Nanobody variants against a ketosteroid isomerase-related protein

The target is a ketosteroid isomerase-related protein from Hyphomicrobiales. The site spans a helical surface, the loops around it and parts of the neighbouring strands. All structures and binding effects here come from a structure prediction model, so they are plausible estimates and not measurements.

Target sequence: MQARDTAEVIRRFNQALEEHNPAIFEDLVAPDCVMESIQPAPNGTRYEGYDVNLTFWQAMAADRVNLFEVEDIFVMGDRANIRWRFHFGDDGSVRGVSLIRVRDGRIVEALAYAKIPGQSAPLPK

Starting nanobody (VHH) sequence: DVQLVESGGGLVQAGGSLRLSCAASGFTLGDYYSYWGRQAPGKGREWVSGISRGDDNTYYASSVKGRFTISRDNAKNTLYLQMNNLKPEDTALYYCATVRLDFRAFVGFDPYWGQGTQVTVSS

This is the structural model for those sequences.
Amino acid sequence: MQARDTAEVIRRFNQALEEHNPAIFEDLVAPDCVMESIQPAPNGTRYEGYDVNLTFWQAMAADRVNLFEVEDIFVMGDRANIRWRFHFGDDGSVRGVSLIRVRDGRIVEALAYAKIPGQSAPLPK
Amino acid sequence: DVQLVESGGGLVQAGGSLRLSCAASGFTLGDYYSYWGRQAPGKGREWVSGISRGDDNTYYASSVKGRFTISRDNAKNTLYLQMNNLKPEDTALYYCATVRLDFRAFVGFDPYWGQGTQVTVSS
Repeated sequence: MQARDTAEVIRRFNQALEEHNPAIFEDLVAPDCVMESIQPAPNGTRYEGYDVNLTFWQAMAADRVNLFEVEDIFVMGDRANIRWRFHFGDDGSVRGVSLIRVRDGRIVEALAYAKIPGQSAPLPK
Repeated sequence: DVQLVESGGGLVQAGGSLRLSCAASGFTLGDYYSYWGRQAPGKGREWVSGISRGDDNTYYASSVKGRFTISRDNAKNTLYLQMNNLKPEDTALYYCATVRLDFRAFVGFDPYWGQGTQVTVSS
């Protein structure tokens, strides 16, 4: 039951992003939800509560310029890992992972990590 | 300087209508996801309606669908909420919000909220 409930939450999460439907998030976010953004180093920014977390995911879902692509999903108990590729409108992309925890059919924790695009610049020595 | 200023609230009898406005300055409203939220006395904030950037797709909470209409006037850089068939449970402070995101730079997101405009619906 718990893993089935988690899988259903993740299915609706992905549906919101794939269909560009921010309304789906209205009942997927826990009142005490915590999210950590990827930047700034070293910890990202911690966002606590329903309002700010809903705002973030609704903005992601409503955005039709960039594209969120799911690469893989792993669900175990009340947790899920979503590996993704985020496509920018100019043909760039970045890959990342979101670590999701679910409680009572809602997301309570989302921690995001991504590969950093850029060029290696060797330091002369 | 980014600013959102709501107006158009007031006292109205049940069944009545109001049109809320949210004037944006310091940025182009149509480049970002925008929404109306509300906060009733003693309750948490509630998302009411949103509008996508660029293509004007609109979204509504189930409690207001069919009664409220969100729209955007890009020439006036203003967001609107037309509220019809108002009910006492619609009484709340209504605020507009916009979200600036830049995932390419791997920064977080930058939400902006207005101060709100009060809507009071009497029975």

Residues are numbered sequentially along each chain, without an antibody numbering scheme. At the start, the binder's CDR1, CDR3 and framework lie against the target helix around Thr55 and Ala59, while CDR2 forms salt bridges with target Asp63 and Arg64. CDR3 also reaches hydrophobic target residues such as Ile38, Phe86 and Phe88. Each mutant carries one swap and is compared with the working design, the best sequence up to that point.

1. V107T is predicted to be helpful. In the binder's CDR3, Val107 only grazes target Gln39, whereas Thr107 rests against both Gln39 and Pro40. Nearby, binder Phe109 trades its contact with target Met35 for one with Thr55. Threonine is about the size of valine but has a hydroxyl in place of a methyl, which may suit the polar surroundings of a glutamine. The swap enters the working design.

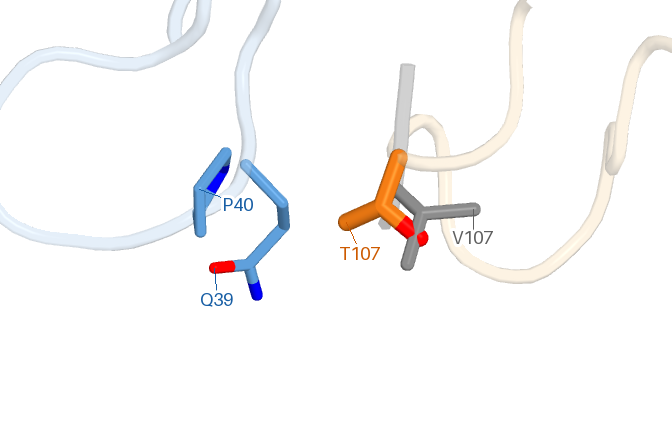
V107T beside target Gln39 and Pro40, with the old side chain in gray, the new one in orange and target residues in blue. These views use one predicted model apiece and draw its polar contacts as dashes; the text goes by what most predictions agree on, which may be fewer bonds.

2. F106L leaves predicted binding about the same. Leucine at this CDR3 position keeps the phenylalanine's contacts with target Ile38 and Val94 and adds a main-chain hydrogen bond with Gln39. Binder Phe109 also gains a backbone hydrogen bond to target Tyr47. In this arrangement of the loop, either hydrophobic side chain seems adequate. The working design keeps Phe106.

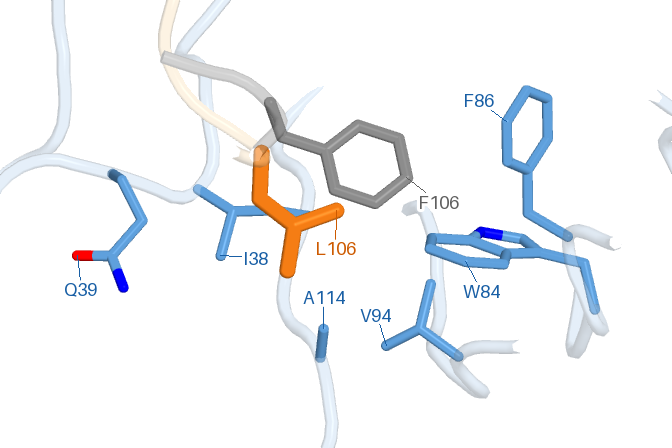
F106L with target Ile38, Gln39, Trp84, Phe86 and Val94.

3. With Y33F, the nanobody is far less likely to bind, by the model. Tyr33 in CDR1 lies against target Gln58, Ala59 and Ala62 and hydrogen bonds to Gln58. Phenylalanine keeps the ring but lacks the hydroxyl, which suggests that this polar group matters. The model cannot place the mutant reliably, however, so there are no new contacts to check that idea against. Tyr33 stays.

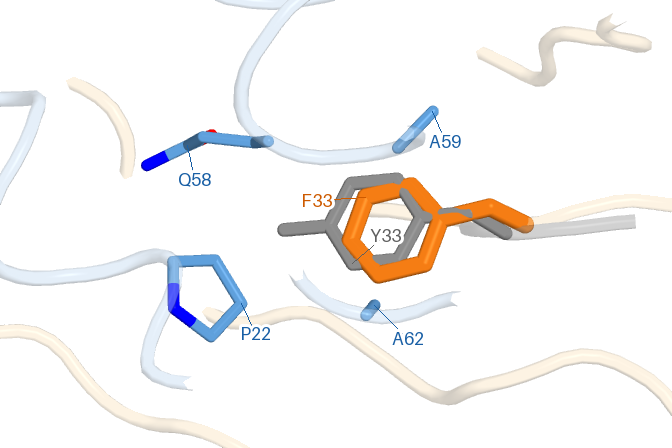
Y33F with target Pro22, Gln58, Ala59 and Ala62.

4. N57E is predicted to be harmless, with no clear gain. Asn57 in CDR2 sits against target Arg64, while Glu57 hardly reaches it despite having the complementary charge. A salt bridge to Arg64 forms from binder Asp55 instead. The lost packing and the added ion pair may roughly cancel, and the swap is not carried forward.

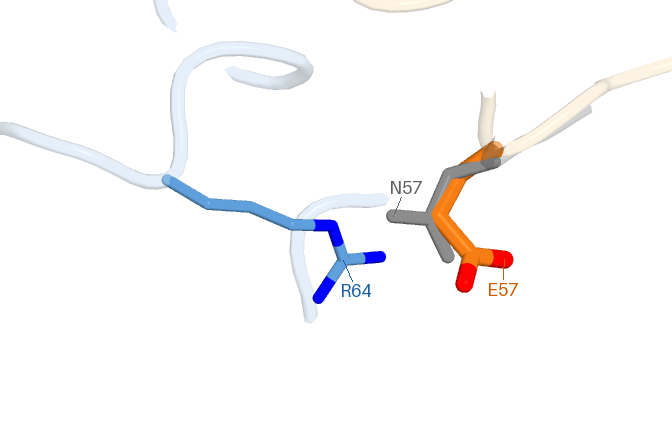
N57E next to target Arg64.

5. G108I makes predicted binding stronger. Gly108 in CDR3 has no consistent contact with the target, but Ile108 lies against the rings of target Tyr47 and Phe56 and makes a backbone hydrogen bond to Tyr47. The rest of the loop adjusts: binder Leu101 gains target Ala59 and Met60, and binder Ala105 bonds main chain to main chain with target Ile38. In exchange, binder Arg104 loses its salt bridge to target Asp90, binder Phe106 leaves target Val94, and binder Thr107 eases away from target Gln39. A branched hydrophobic side chain probably helps both by covering the aromatic patch and by restricting a flexible loop. Ile108 joins the working design.

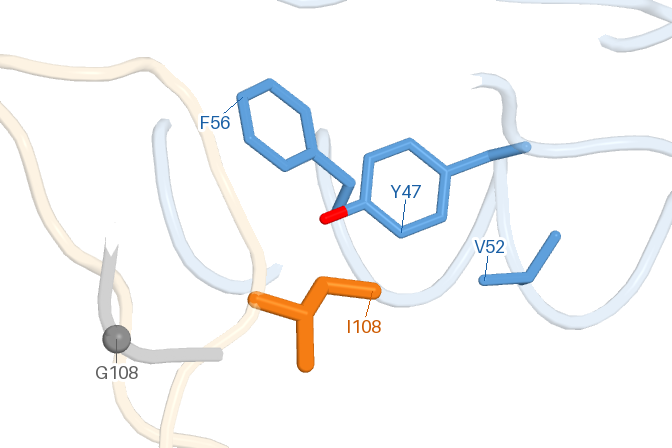
G108I with target Tyr47, Val52 and Phe56, the old binder laid onto the new pose.

6. R104K is predicted to be harmful. Arg104 in CDR3 rests on target Phe88 and now forms a salt bridge with Asp91. Lysine keeps the Phe88 contact but not the bridge. It may therefore bring a charge close to an aromatic surface without a partner to offset the cost. The working design is unchanged.

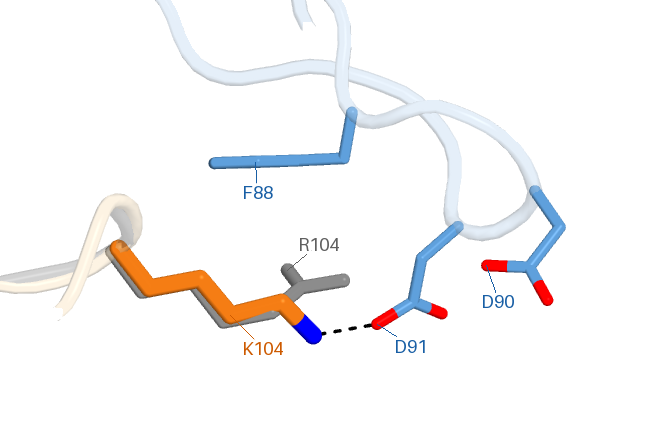
R104K with target Phe88, Asp90 and Asp91.

7. Y33T gives much weaker predicted binding. Binder Tyr33 covers target Gln58, Ala59 and Ala62, and the threonine mutant has no dependable modelled placement. A short, branched side chain presumably cannot span this stretch of helix, and its hydroxyl sits much closer to the backbone than that of tyrosine. The swap is dropped.

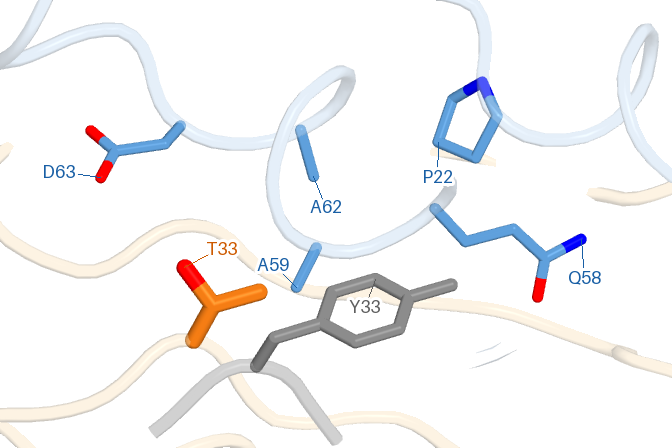
Y33T with target Pro22, Gln58, Ala59, Ala62 and Asp63.

8. The F106V mutant is less likely to bind, by the model. With Ile108 in place, binder Phe106 occupies a largely hydrophobic pocket lined by target Ser37, Ile38, Phe56, Met60, Trp84, Phe86 and Ala112. Valine reaches only Ile38, and binder Ala105 loses its main-chain hydrogen bonds with target Ile38 and Gln39. Binder Arg104 regains its salt bridge to target Asp90, but that apparently cannot make up for an underfilled pocket. Phe106 is retained.

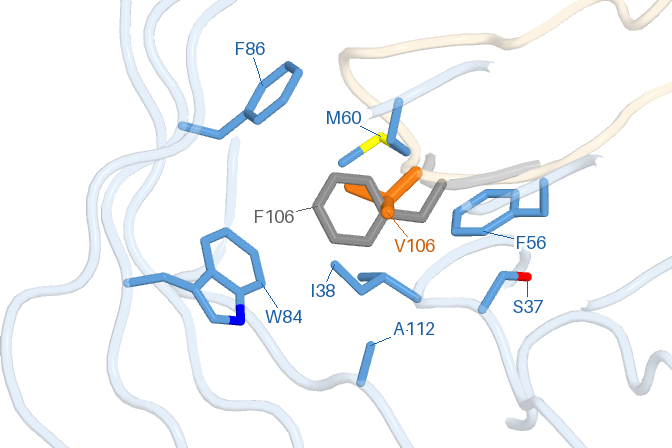
F106V among target Ile38, Phe56, Met60, Trp84 and Phe86.

9. F106L, now made in the design carrying Ile108, weakens predicted binding. Leucine touches target Ile38 and Trp84 but misses the rest of the pocket, and binder Ala105 again loses its backbone bonds to the target. The same swap is neutral in mutant 2, where leucine reproduces the ring's more limited contacts. Its cost here probably reflects how much more the ring does in the rearranged loop. The working design stays as it is.

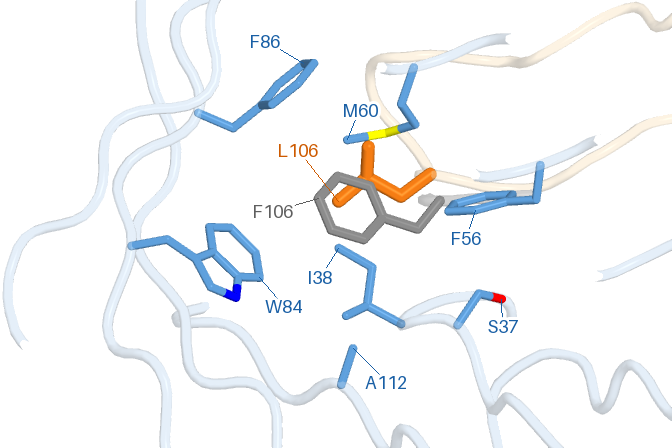
F106L among target Ile38, Phe56, Met60, Trp84 and Phe86.

10. The model predicts Y33M to be harmful. Methionine preserves the tyrosine's contacts with target Ala59 and Ala62 but loses Gln58. Elsewhere, binder Leu101 loses target Ala59, and binder Ile108 gains target Thr55. The penalty is milder than with phenylalanine or threonine, perhaps because a long, flexible side chain can adapt to the helix, though the contacts do not explain why phenylalanine fares so badly. Tyr33 remains.

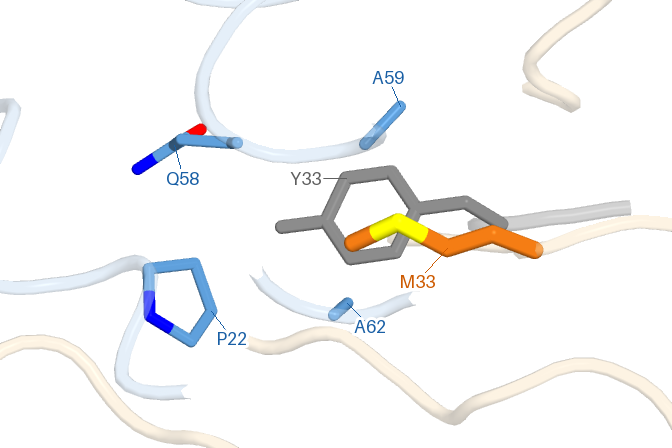
Y33M with target Pro22, Gln58, Ala59 and Ala62.

11. With I108P, predicted binding is weaker. Binder residue 108 leaves target Tyr47 and Phe56 and meets Gln39, Pro40 and Thr45 instead. Proline has no backbone NH and constrains the main chain, which could explain both the lost hydrogen bond to Tyr47 and a wider shift in CDR3. The loop recovers earlier contacts with target Met35, Asp90 and Val94, but binder Leu101 loses target Ala59 and Met60, and binder Phe103 loses target Asn66. Stiffness alone does not seem to be enough here, and Ile108 is kept.

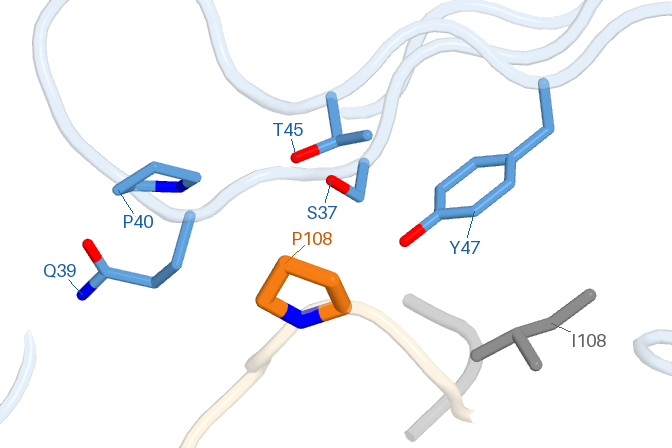
I108P with target Gln39, Pro40, Thr45 and Tyr47, the old binder laid onto the new pose.

12. R104I makes the nanobody more likely to bind, by the model. Isoleucine gives up the salt bridge with target Asp91 but stays against Phe88, which binder Phe103 now touches as well. Target Gln58 loses its packing with binder Tyr33 and its hydrogen bond with binder Trp47. Lysine and isoleucine both lack the bridge yet have opposite outcomes, so a reasonable inference is that this spot favors a nonpolar side chain and tolerates a charge better when it is paired. Ile104 goes into the working design.

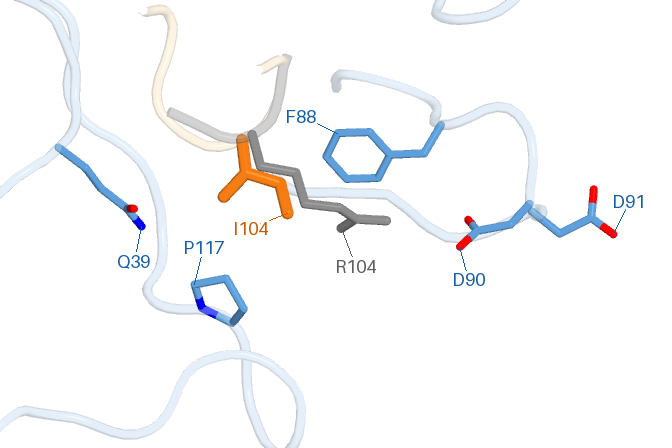
R104I with target Gln39, Phe88, Asp90, Asp91 and Pro117.

13. A105D is predicted to be very harmful. Ala105 in CDR3 touches target Gln39 and pairs its backbone with those of Ile38 and Gln39. Aspartate still touches Gln39, but the hydrogen bonds are gone. Such pairing needs a close approach, which a larger, charged and strongly hydrated side chain probably obstructs. Ala105 stays.

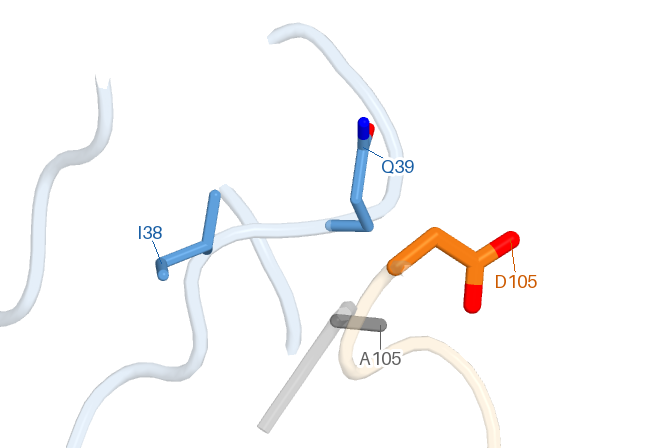
A105D beside target Ile38 and Gln39.

14. T107F leaves predicted binding far weaker. Binder Thr107 only brushes target Ser37, Gln39, Thr45, Tyr47 and Phe56, whereas phenylalanine settles against Ile38, Gln39, Val94 and Pro117. Binder Tyr33 and Trp47 regain contacts on the target helix. However, binder Ala105 loses its backbone bond to target Ile38, binder Phe103 loses target Asp63, and binder Tyr59 loses its hydrogen bond to target Arg64. The bulky ring seems to win its own contacts by displacing more useful ones, and the swap is set aside.

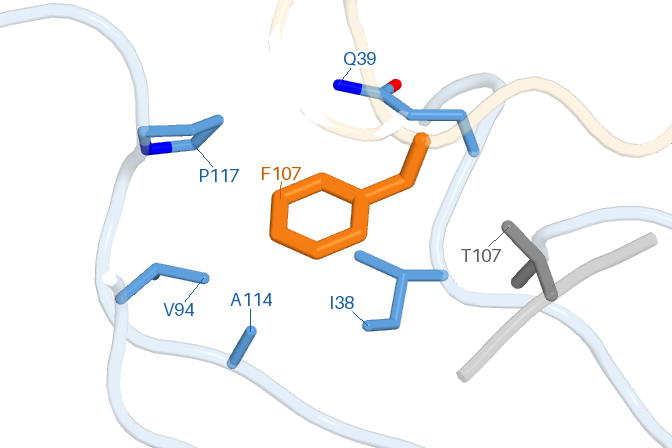
T107F with target Ile38, Gln39, Val94 and Pro117, the old binder laid onto the new pose.

15. F106L, made this time alongside Ile104, is predicted to be strongly harmful. Leucine holds on to target Ile38, Phe56 and Trp84 but does not reach Ser37, Met60, Phe86 or Ala112. Binder Tyr33 and Trp47 recover their contacts with target Gln58. Incomplete filling of the pocket is again the likely cause, although the contacts do not show why the penalty exceeds that in mutant 9. Phe106 is kept.

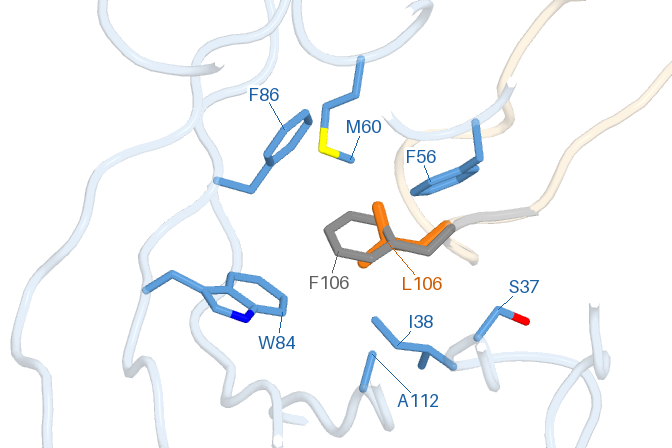
F106L among target Ser37, Ile38, Phe56, Met60, Trp84, Phe86 and Ala112.

The best design overall is mutant 12, which combines V107T, G108I and R104I, all in CDR3. Its predicted binding is far stronger than that of the starting nanobody, and the model is confident in its interface.

Final sequence: DVQLVESGGGLVQAGGSLRLSCAASGFTLGDYYSYWGRQAPGKGREWVSGISRGDDNTYYASSVKGRFTISRDNAKNTLYLQMNNLKPEDTALYYCATVRLDFIAFTIFDPYWGQGTQVTVSS

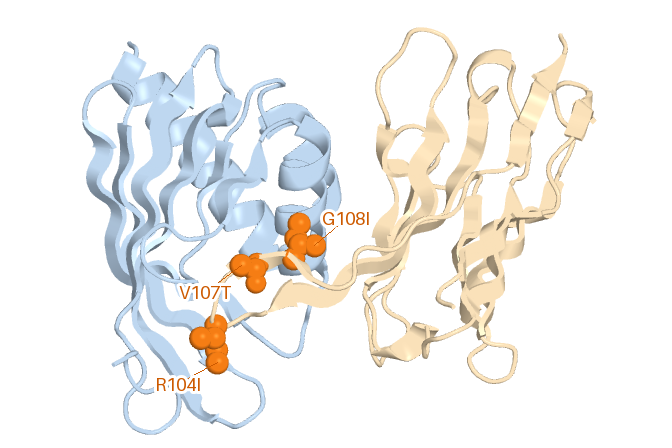
The whole final complex, with the target in pale blue, the binder in pale orange and the side chains that differ from the start as orange spheres.

Against this target, the predictions favor a largely hydrophobic CDR3 held by backbone hydrogen bonds. Binder position 106 does best with phenylalanine, filling the pocket around target Phe56, Trp84 and Phe86. Isoleucine suits binder position 108, against target Tyr47 and Phe56, and position 104, against target Phe88. Small residues do best between them: alanine at 105, where the backbone pairs with target Ile38 and Gln39, and threonine at 107. In CDR1, tyrosine at 33 is preferred to every replacement tried. Binder Leu101 and Phe103 extend the hydrophobic surface, and Tyr35, Trp47, Arg53 and Tyr59 add contacts around it, though no swap tests them.

The predictions argue against replacing binder Tyr33, shrinking Phe106 once it sits in the pocket, or placing lysine at 104, aspartate at 105, a bulky ring at 107 or proline at 108. They show no clear benefit from an acidic residue at 57. Across these variants, they favor a filled pocket and intact backbone pairing over added salt bridges.